The target is an SDR family NAD(P)-dependent oxidoreductase from Klebsiella, possibly a single domain of it.

Target sequence: MKTFLSIGSGPGIGLDTAIRFAREGYRVILTSRNNVHLQEQVLALQSKRLPVEGRFADAANISSITTLIHDVETAT

Starting minibinder sequence: MKKYKVTKKQLDKFVSIMLIIAEQLSDEKSKSEMKKQVLAFRAEVIEEYEDDDDDEFYFGGMLIQLPRPNGNKIAILDEVDDSILSN

A model of the two together, with the target as the first chain:
Amino acid sequence: MKTFLSIGSGPGIGLDTAIRFAREGYRVILTSRNNVHLQEQVLALQSKRLPVEGRFADAANISSITTLIHDVETAT
Amino acid sequence: MKKYKVTKKQLDKFVSIMLIIAEQLSDEKSKSEMKKQVLAFRAEVIEEYEDDDDDEFYFGGMLIQLPRPNGNKIAILDEVDDSILSN
Repeated sequence: MKTFLSIGSGPGIGLDTAIRFAREGYRVILTSRNNVHLQEQVLALQSKRLPVEGRFADAANISSITTLIHDVETAT
Repeated sequence: MKKYKVTKKQLDKFVSIMLIIAEQLSDEKSKSEMKKQVLAFRAEVIEEYEDDDDDEFYFGGMLIQLPRPNGNKIAILDEVDDSILSN
């Protein structure tokens, strides 16, 4: 299974790349420390029937990154 | 991908975050390969703007692609955001 992980997703920029990987058959994981923006981005891509999920992560927090990478690796 | 003007301190903060991410990978070959790509990226950015002032580097983020031993693939994108630019 192919996985695309986006860390530090700002509004608008990372979505184009995520859409391209999703259309190539990648499972897409978007992350953000802003749950409201994250949910908006996830719903936008899911409305396009793309295989996208969202996860909270804070790139400035090592514990958050450790948890995220463990979750991504166990799912692949 | 939008590129941002950053200082060398901001470039190195972004690089340190990418190296922390690489350290969390469980597969030692993937860890080593990601660290190699991150450091090569840093070197390329510095070399491209070598003649500029220390505070004039440009990049938007980094995309890492790693093959996994079991044939799975992982792609990791980290983009410059406010946490990098606000310093």

All structures and changes in binding described here were computational predictions, not measurements.

The binder substitution Tyr4→Phe was level with the starting design by the score. Tyr4, in the first strand, had only grazed the target's Ile13, and the phenylalanine made no lasting contact, so the hydroxyl seemed to contribute little. The starting design remained the baseline.

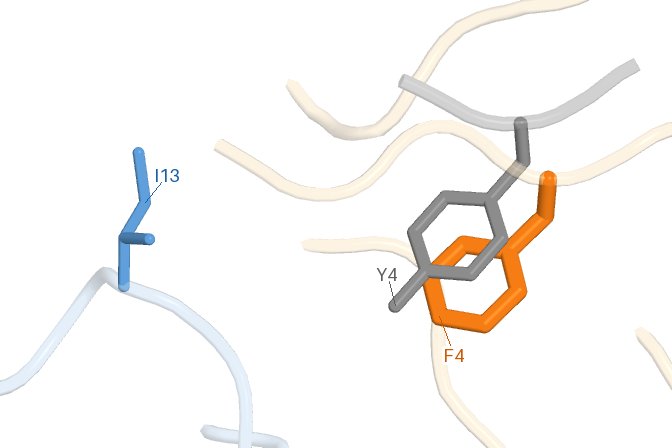
Tyr4→Phe near the target's Ile13, with the old side chain in gray, the new one in orange and target residues in blue. Here and below, any dashes link polar atoms that lie close in one sampled model; the text follows the consensus of the predictions, so the two can differ.

Asp78→Leu was superior by the score and became the baseline. This position lies in the binder's fourth strand, which paired with a target strand through backbone hydrogen bonds. Both side chains rested against the target's Ile7. A carboxylate is costly to shield from water beside a hydrocarbon side chain, so removing the charge plausibly helped.

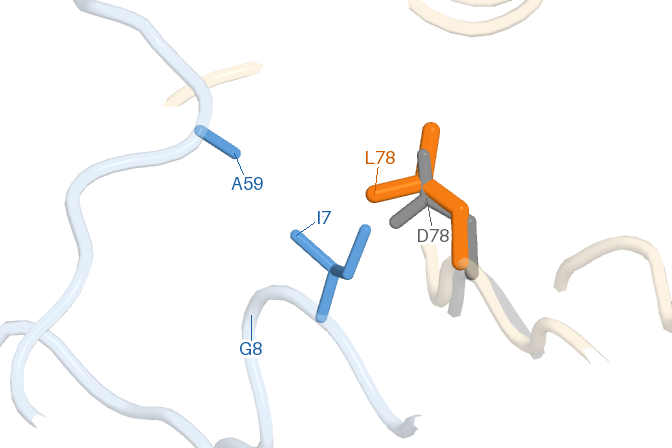
Asp78→Leu with the target's Ile7, Gly8 and Ala59.

Arg68→Leu, in the third strand, was also superior by the score and was carried forward. The arginine had formed a salt bridge with the target's Glu73, whereas the leucine had no persistent target contact. Elsewhere, the binder's Ile21 picked up contact with the target's Ile65. These changes did not clearly explain the gain, but the salt bridge was evidently dispensable.

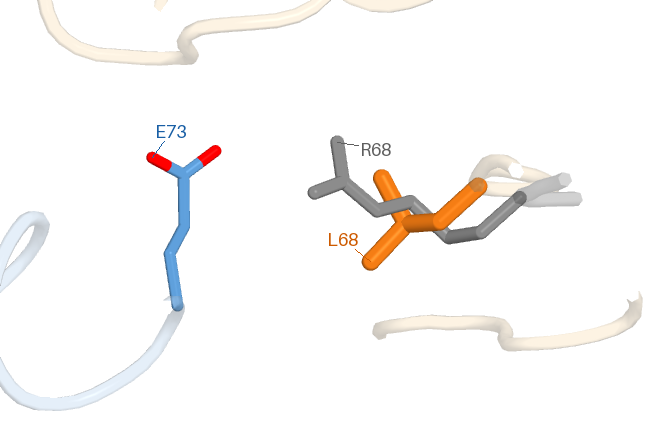
Arg68→Leu beside the target's Glu73.

The mutant combining Ile17→Phe and Leu25→Tyr was far inferior to the baseline by the score. In the first helix, Ile17 had brushed the target's Ala59, and the phenylalanine pressed against both Ala59 and Ile65. In the following loop, tyrosine turned a marginal contact with the target's Ile69 and Glu73 into a full one. The binder's Ile21, however, lost the target's Ile65. The rings may have crowded the helix out of its preferred seat, though neither could be blamed individually.

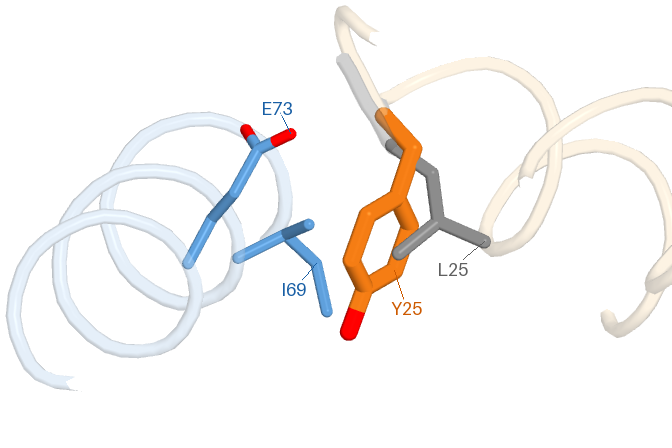
Leu25→Tyr against the target's Ile69 and Glu73.

Leu78→Gln with Ser83→Thr proved superior by the score, and both substitutions entered the baseline. Glutamine kept the contact with the target's Ile7 and, like leucine, carried no charge. In the loop beyond the strand, Ser83 had hardly reached the target's Arg33, but threonine hydrogen-bonded to it and lay against Ala60. The binder's Asp82 also gained a salt bridge to Arg33, while its Ile17 and Leu77 met the target's Ala59 and Thr17, respectively. Better anchoring of the loop was a plausible cause, but neither substitution was tested alone.

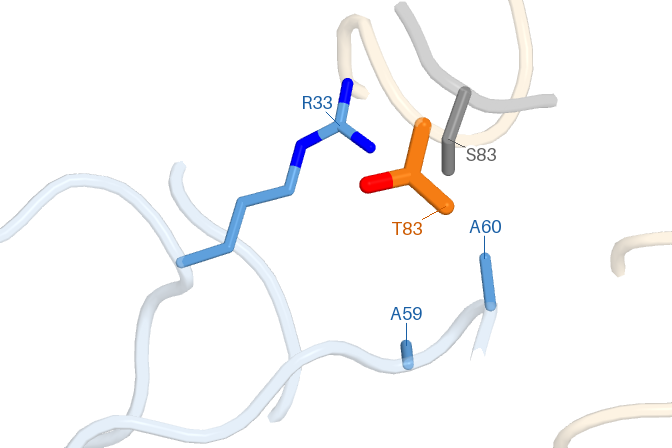
Ser83→Thr with the target's Arg33, Ala59 and Ala60.

Asn72→Gln together with Asp82→Ala left the score essentially unchanged, and neither was kept. At the start of the fourth strand, glutamine still touched the target's Met1 but exchanged a hydrogen bond to that residue's backbone for one to the target's Thr76. Ala82 could not form the salt bridge with the target's Arg33 and settled against Gly8 and Ser9 instead. The binder's Thr83 also lost its bond to Arg33. Either these polar links mattered little or the new contacts offset their loss.

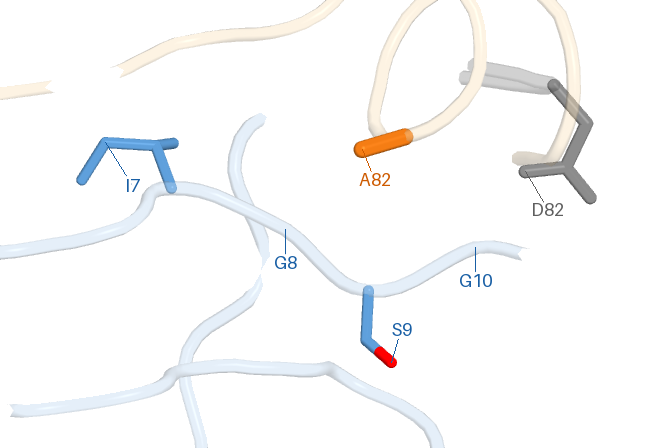
Asp82→Ala near the target's Ile7, Gly8, Ser9 and Gly10, with the old binder superimposed on the new pose.

By the score, Ile74→Val paired with Val80→Tyr was far inferior, and the pair was dropped. Val74, in the fourth strand, retained the contact with the target's Thr3 and added Val72. Neither valine nor tyrosine at loop position 80 engaged the target steadily. Meanwhile, the binder's Glu79 lost its backbone pairing with the target's Ile7, and its Ile17 and Ile20 lost the target's Ala59 and Ile65. This suggested a shift of both strand and helix, which could not be assigned to either substitution.

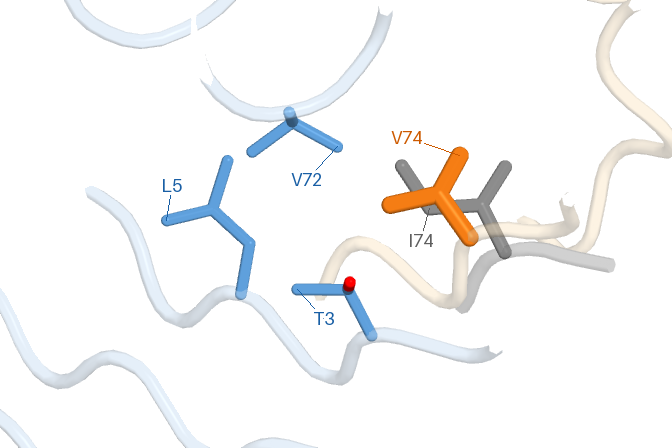
Ile74→Val with the target's Thr3, Leu5 and Val72.

The mutant carrying Met1→Phe and Gln78→Val was likewise far inferior by the score. At the binder's N-terminus, phenylalanine touched the target's Ile13 as methionine had. Val78 scarcely reached the target's Ile7, which aspartate, leucine and glutamine had all contacted. The binder's Ile17, Ile20 and Leu77 each lost a target contact as well. Valine may have been too short for this site, although the terminal ring could also have been responsible.

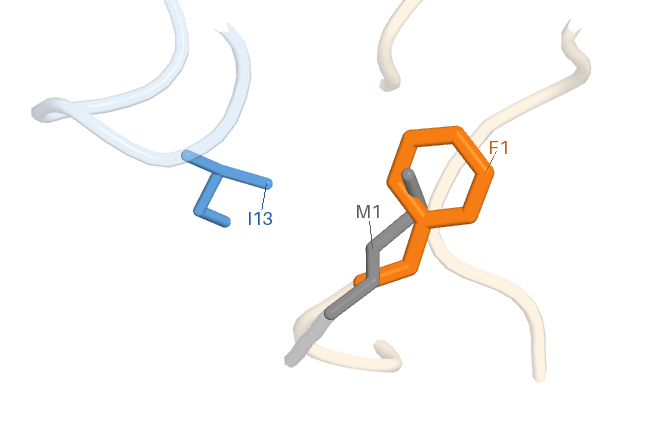
Met1→Phe beside the target's Ile13.

Ile76→Val was comparable to the baseline by the score and was not adopted. Both residues, midway along the fourth strand, only skimmed the target's Leu5 and Ile7. Both are β-branched and suit a strand, which probably made the missing carbon unimportant. The salt bridge from the binder's Asp82 to the target's Arg33 disappeared without an evident penalty.

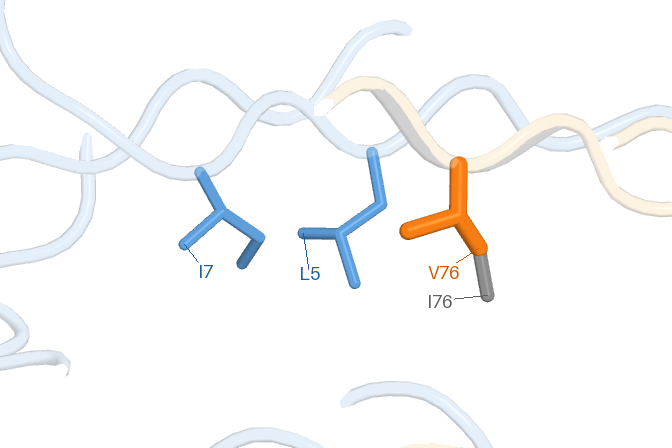
Ile76→Val near the target's Leu5 and Ile7.

Lys13→Ile, in the binder's first helix, made no appreciable difference to the score, so the baseline stood. Neither side chain held a contact with the target, and the added hydrophobic surface apparently had nothing to bury itself against.

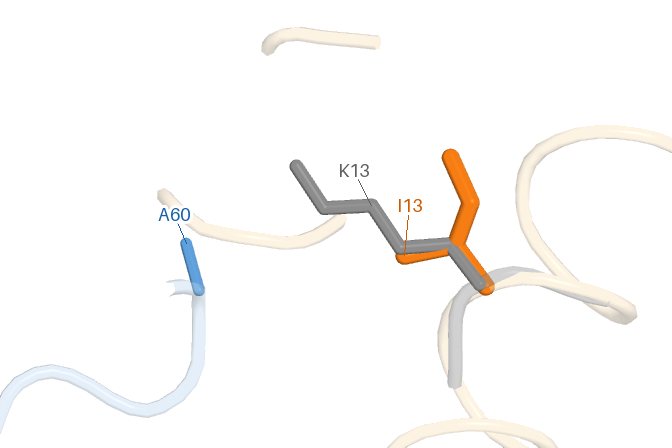
Lys13→Ile with the target's Ala60.

Leu25→His was inferior by the score and was discarded. Where leucine had been at the fringe of the target's Ile69 and Glu73, histidine lay against the former and hydrogen-bonded to the latter. However, the binder's Asp27 came close to the like-charged Glu73, and its Glu79 lost the backbone pairing with the target's Ile7. As in the earlier tyrosine mutant, a ring here made more local contact in a poorer design, perhaps by pulling the loop in at the expense of the wider fit.

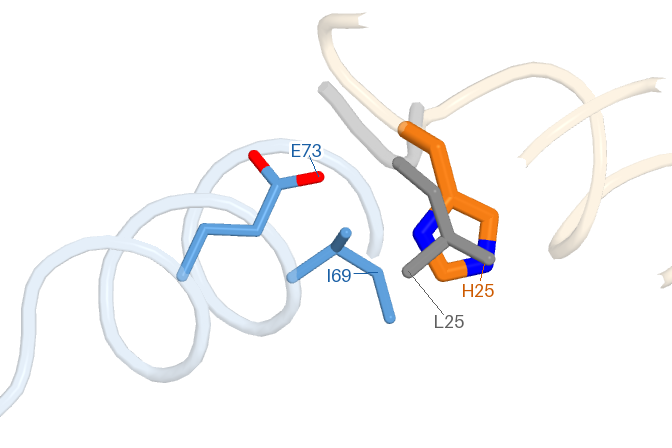
Leu25→His against the target's Ile69 and Glu73.

For Ala75→Phe, the result was again inferior by the score, and alanine stayed. The binder's Ala75 had made backbone hydrogen bonds with the target's Thr3 and Leu5, with its methyl group against Phe4 and Phe21. Phenylalanine preserved these and reached the target's Tyr26. But the binder's Leu63, Lys73 and Leu77 lost their contacts with the target's Phe21, Lys2 and Thr17, respectively. The ring probably displaced its neighbors from a space that a methyl group already filled adequately.

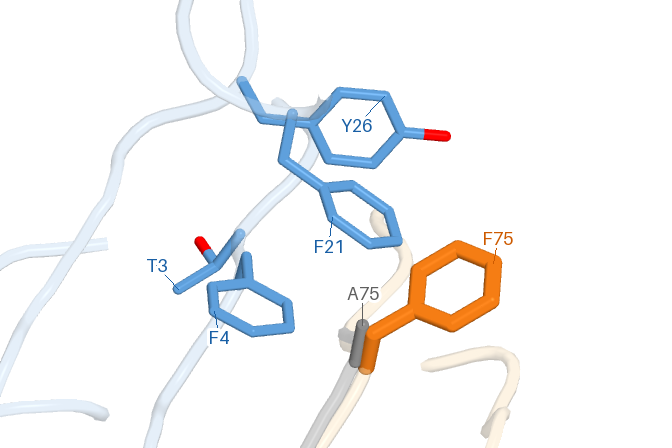
Ala75→Phe among the target's Thr3, Phe4, Phe21 and Tyr26.

Ser26→Thr combined with Glu79→Asp was on a par with the baseline by the score and was not retained. Threonine reproduced the serine's backbone and side-chain hydrogen bonds from the loop to the target's Glu73. At the end of the fourth strand, Asp79 kept the backbone pairing with the target's Ile7. Its shorter side chain touched the target's Gly8 instead of Gly10 and Ile13, and bonded to the backbone of Gly10 instead of Gly14. The binder's Asp82 and Thr83 let go of the target's Arg33, with Asp82 moving to Gly8 and Ser9.

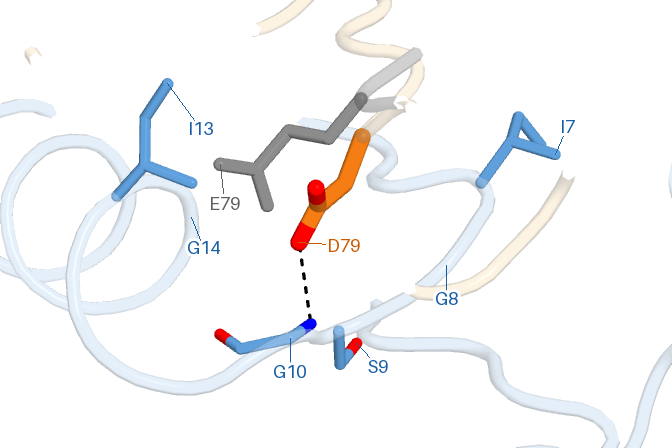
Glu79→Asp with the target's Ile7, Gly8, Gly10, Ile13 and Gly14.

The binder substitution Ile21→Phe came out inferior by the score and was set aside. From the first helix, isoleucine had nestled against the target's Ile7 and Ile69, and phenylalanine extended this to Leu5 and Ile65. In exchange, the binder's Ile20 lost the target's Ile62, and its Glu79 no longer paired with Ile7. The hydrophobic chemistry suited the site, but the ring seemed too bulky to sit between the target's strand and helix without disturbing nearby contacts.

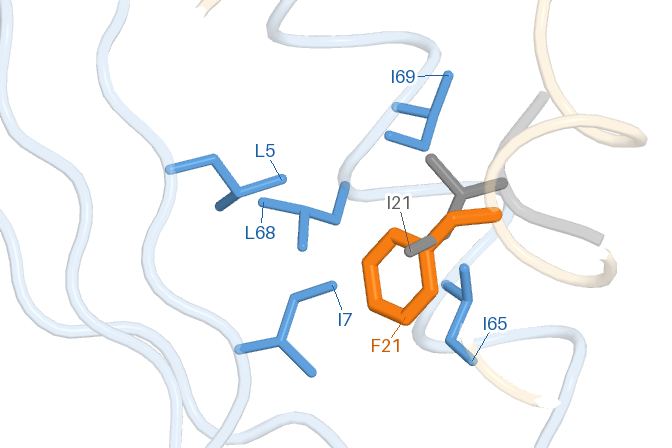
Ile21→Phe among the target's Leu5, Ile7, Ile65, Leu68 and Ile69.

Glu79→Asp on its own was about equal to the baseline by the score, and glutamate stayed. The aspartate again held the target's Ile7 through its backbone and shifted to Gly8 and Gly10, and the binder's loop again released Arg33. This tied the rearrangement to position 79 and implied that Ser26→Thr had been roughly neutral. The target's glycine-rich loop appeared to accommodate either length of acidic side chain.

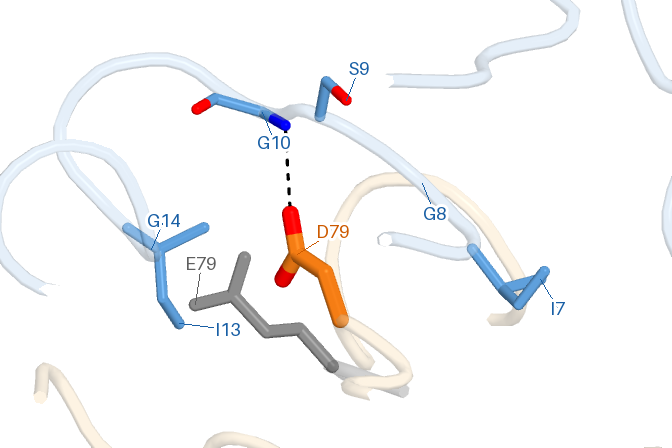
Glu79→Asp with the target's Ile7, Gly8, Ser9, Gly10, Ile13 and Gly14.

With Ile20→Thr, the score was much the same, and the baseline was unchanged. Threonine maintained this helix position's contacts with the target's Ile62 and Ile65. Its branched shape and methyl group probably covered enough of the same surface to make the added hydroxyl tolerable.

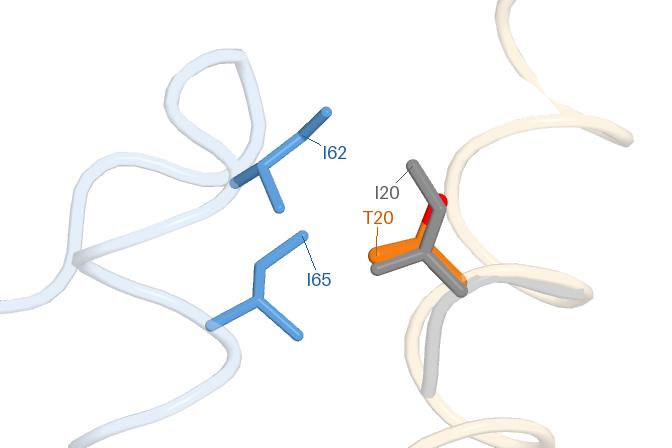
Ile20→Thr against the target's Ile62 and Ile65.

Thr83→His roughly matched the baseline by the score and was not taken up. Like threonine, histidine hydrogen-bonded to the target's Arg33 and leaned on Ala60, although the binder's Asp82 lost its salt bridge. This loop position seemed to have room for polar side chains of quite different sizes.

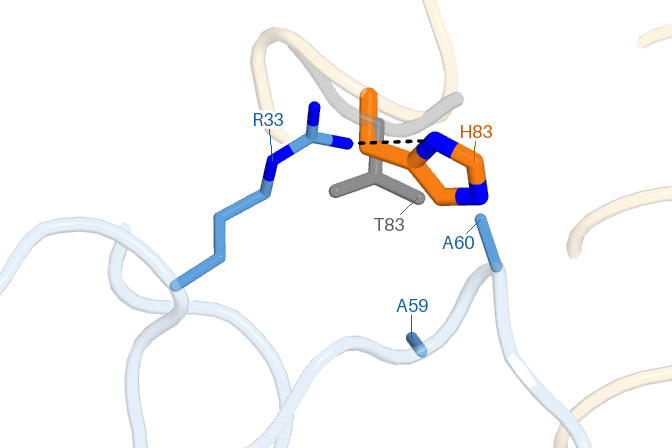
Thr83→His with the target's Arg33, Ala59 and Ala60.

Ile76→Trp was far inferior by the score and was rejected. Isoleucine had made only glancing contact with the target's Leu5 and Ile7, whereas tryptophan pushed against Ile7, Ile65 and Ile69. The binder's helix had been using that same surface, and its Ile17, Ile20 and Ile21 lost the target's Ala59, Ile65 and Ile7, respectively. Since the smaller valine had been tolerated, the likely problem was the indole wedging the helix away.

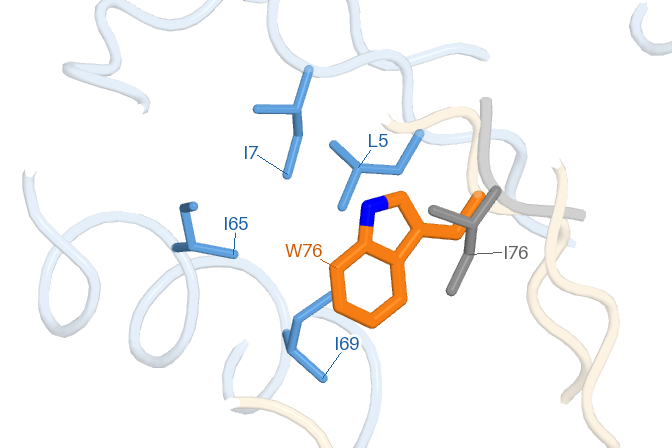
Ile76→Trp among the target's Leu5, Ile7, Ile65 and Ile69.

The best design overall carried Arg68→Leu, Asp78→Gln (by way of leucine) and Ser83→Thr. It was far superior to the starting design by the score, and its interface was predicted with confidence.

Final sequence: MKKYKVTKKQLDKFVSIMLIIAEQLSDEKSKSEMKKQVLAFRAEVIEEYEDDDDDEFYFGGMLIQLPLPNGNKIAILQEVDDTILSN

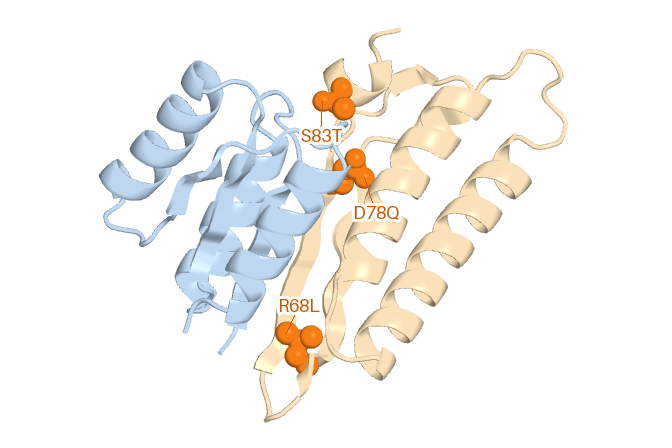
The whole final complex, with the target in pale blue, the binder in pale orange and the side chains that differ from the start as orange spheres.

The predictions favored a binder that extended the target's sheet, with binder residues 73, 75, 77 and 79 pairing along the backbone from the target's Met1 to Ile7. On that strand they favored alanine over phenylalanine at 75, isoleucine or valine at 76, and uncharged leucine or glutamine at 78 beside the target's Ile7. Leu77 covered the target's Phe4 and Thr17, and either acidic residue served at 79. The binder's helix covered the target's Ile7, Ala59, Ile62, Ile65 and Ile69 with moderately sized side chains: isoleucine at 17 and 21, and isoleucine or threonine at 20.

At the edges, the predictions supported serine or threonine at binder position 26 facing the target's Glu73, leucine over arginine at 68, and threonine or histidine at 83 near the target's Arg33. Neither the salt bridge to Glu73 nor the one to Arg33 appeared necessary. The main thing to avoid was a ring at binder position 21, 25, 75 or 76, where each new local contact came with losses elsewhere and weaker predicted binding.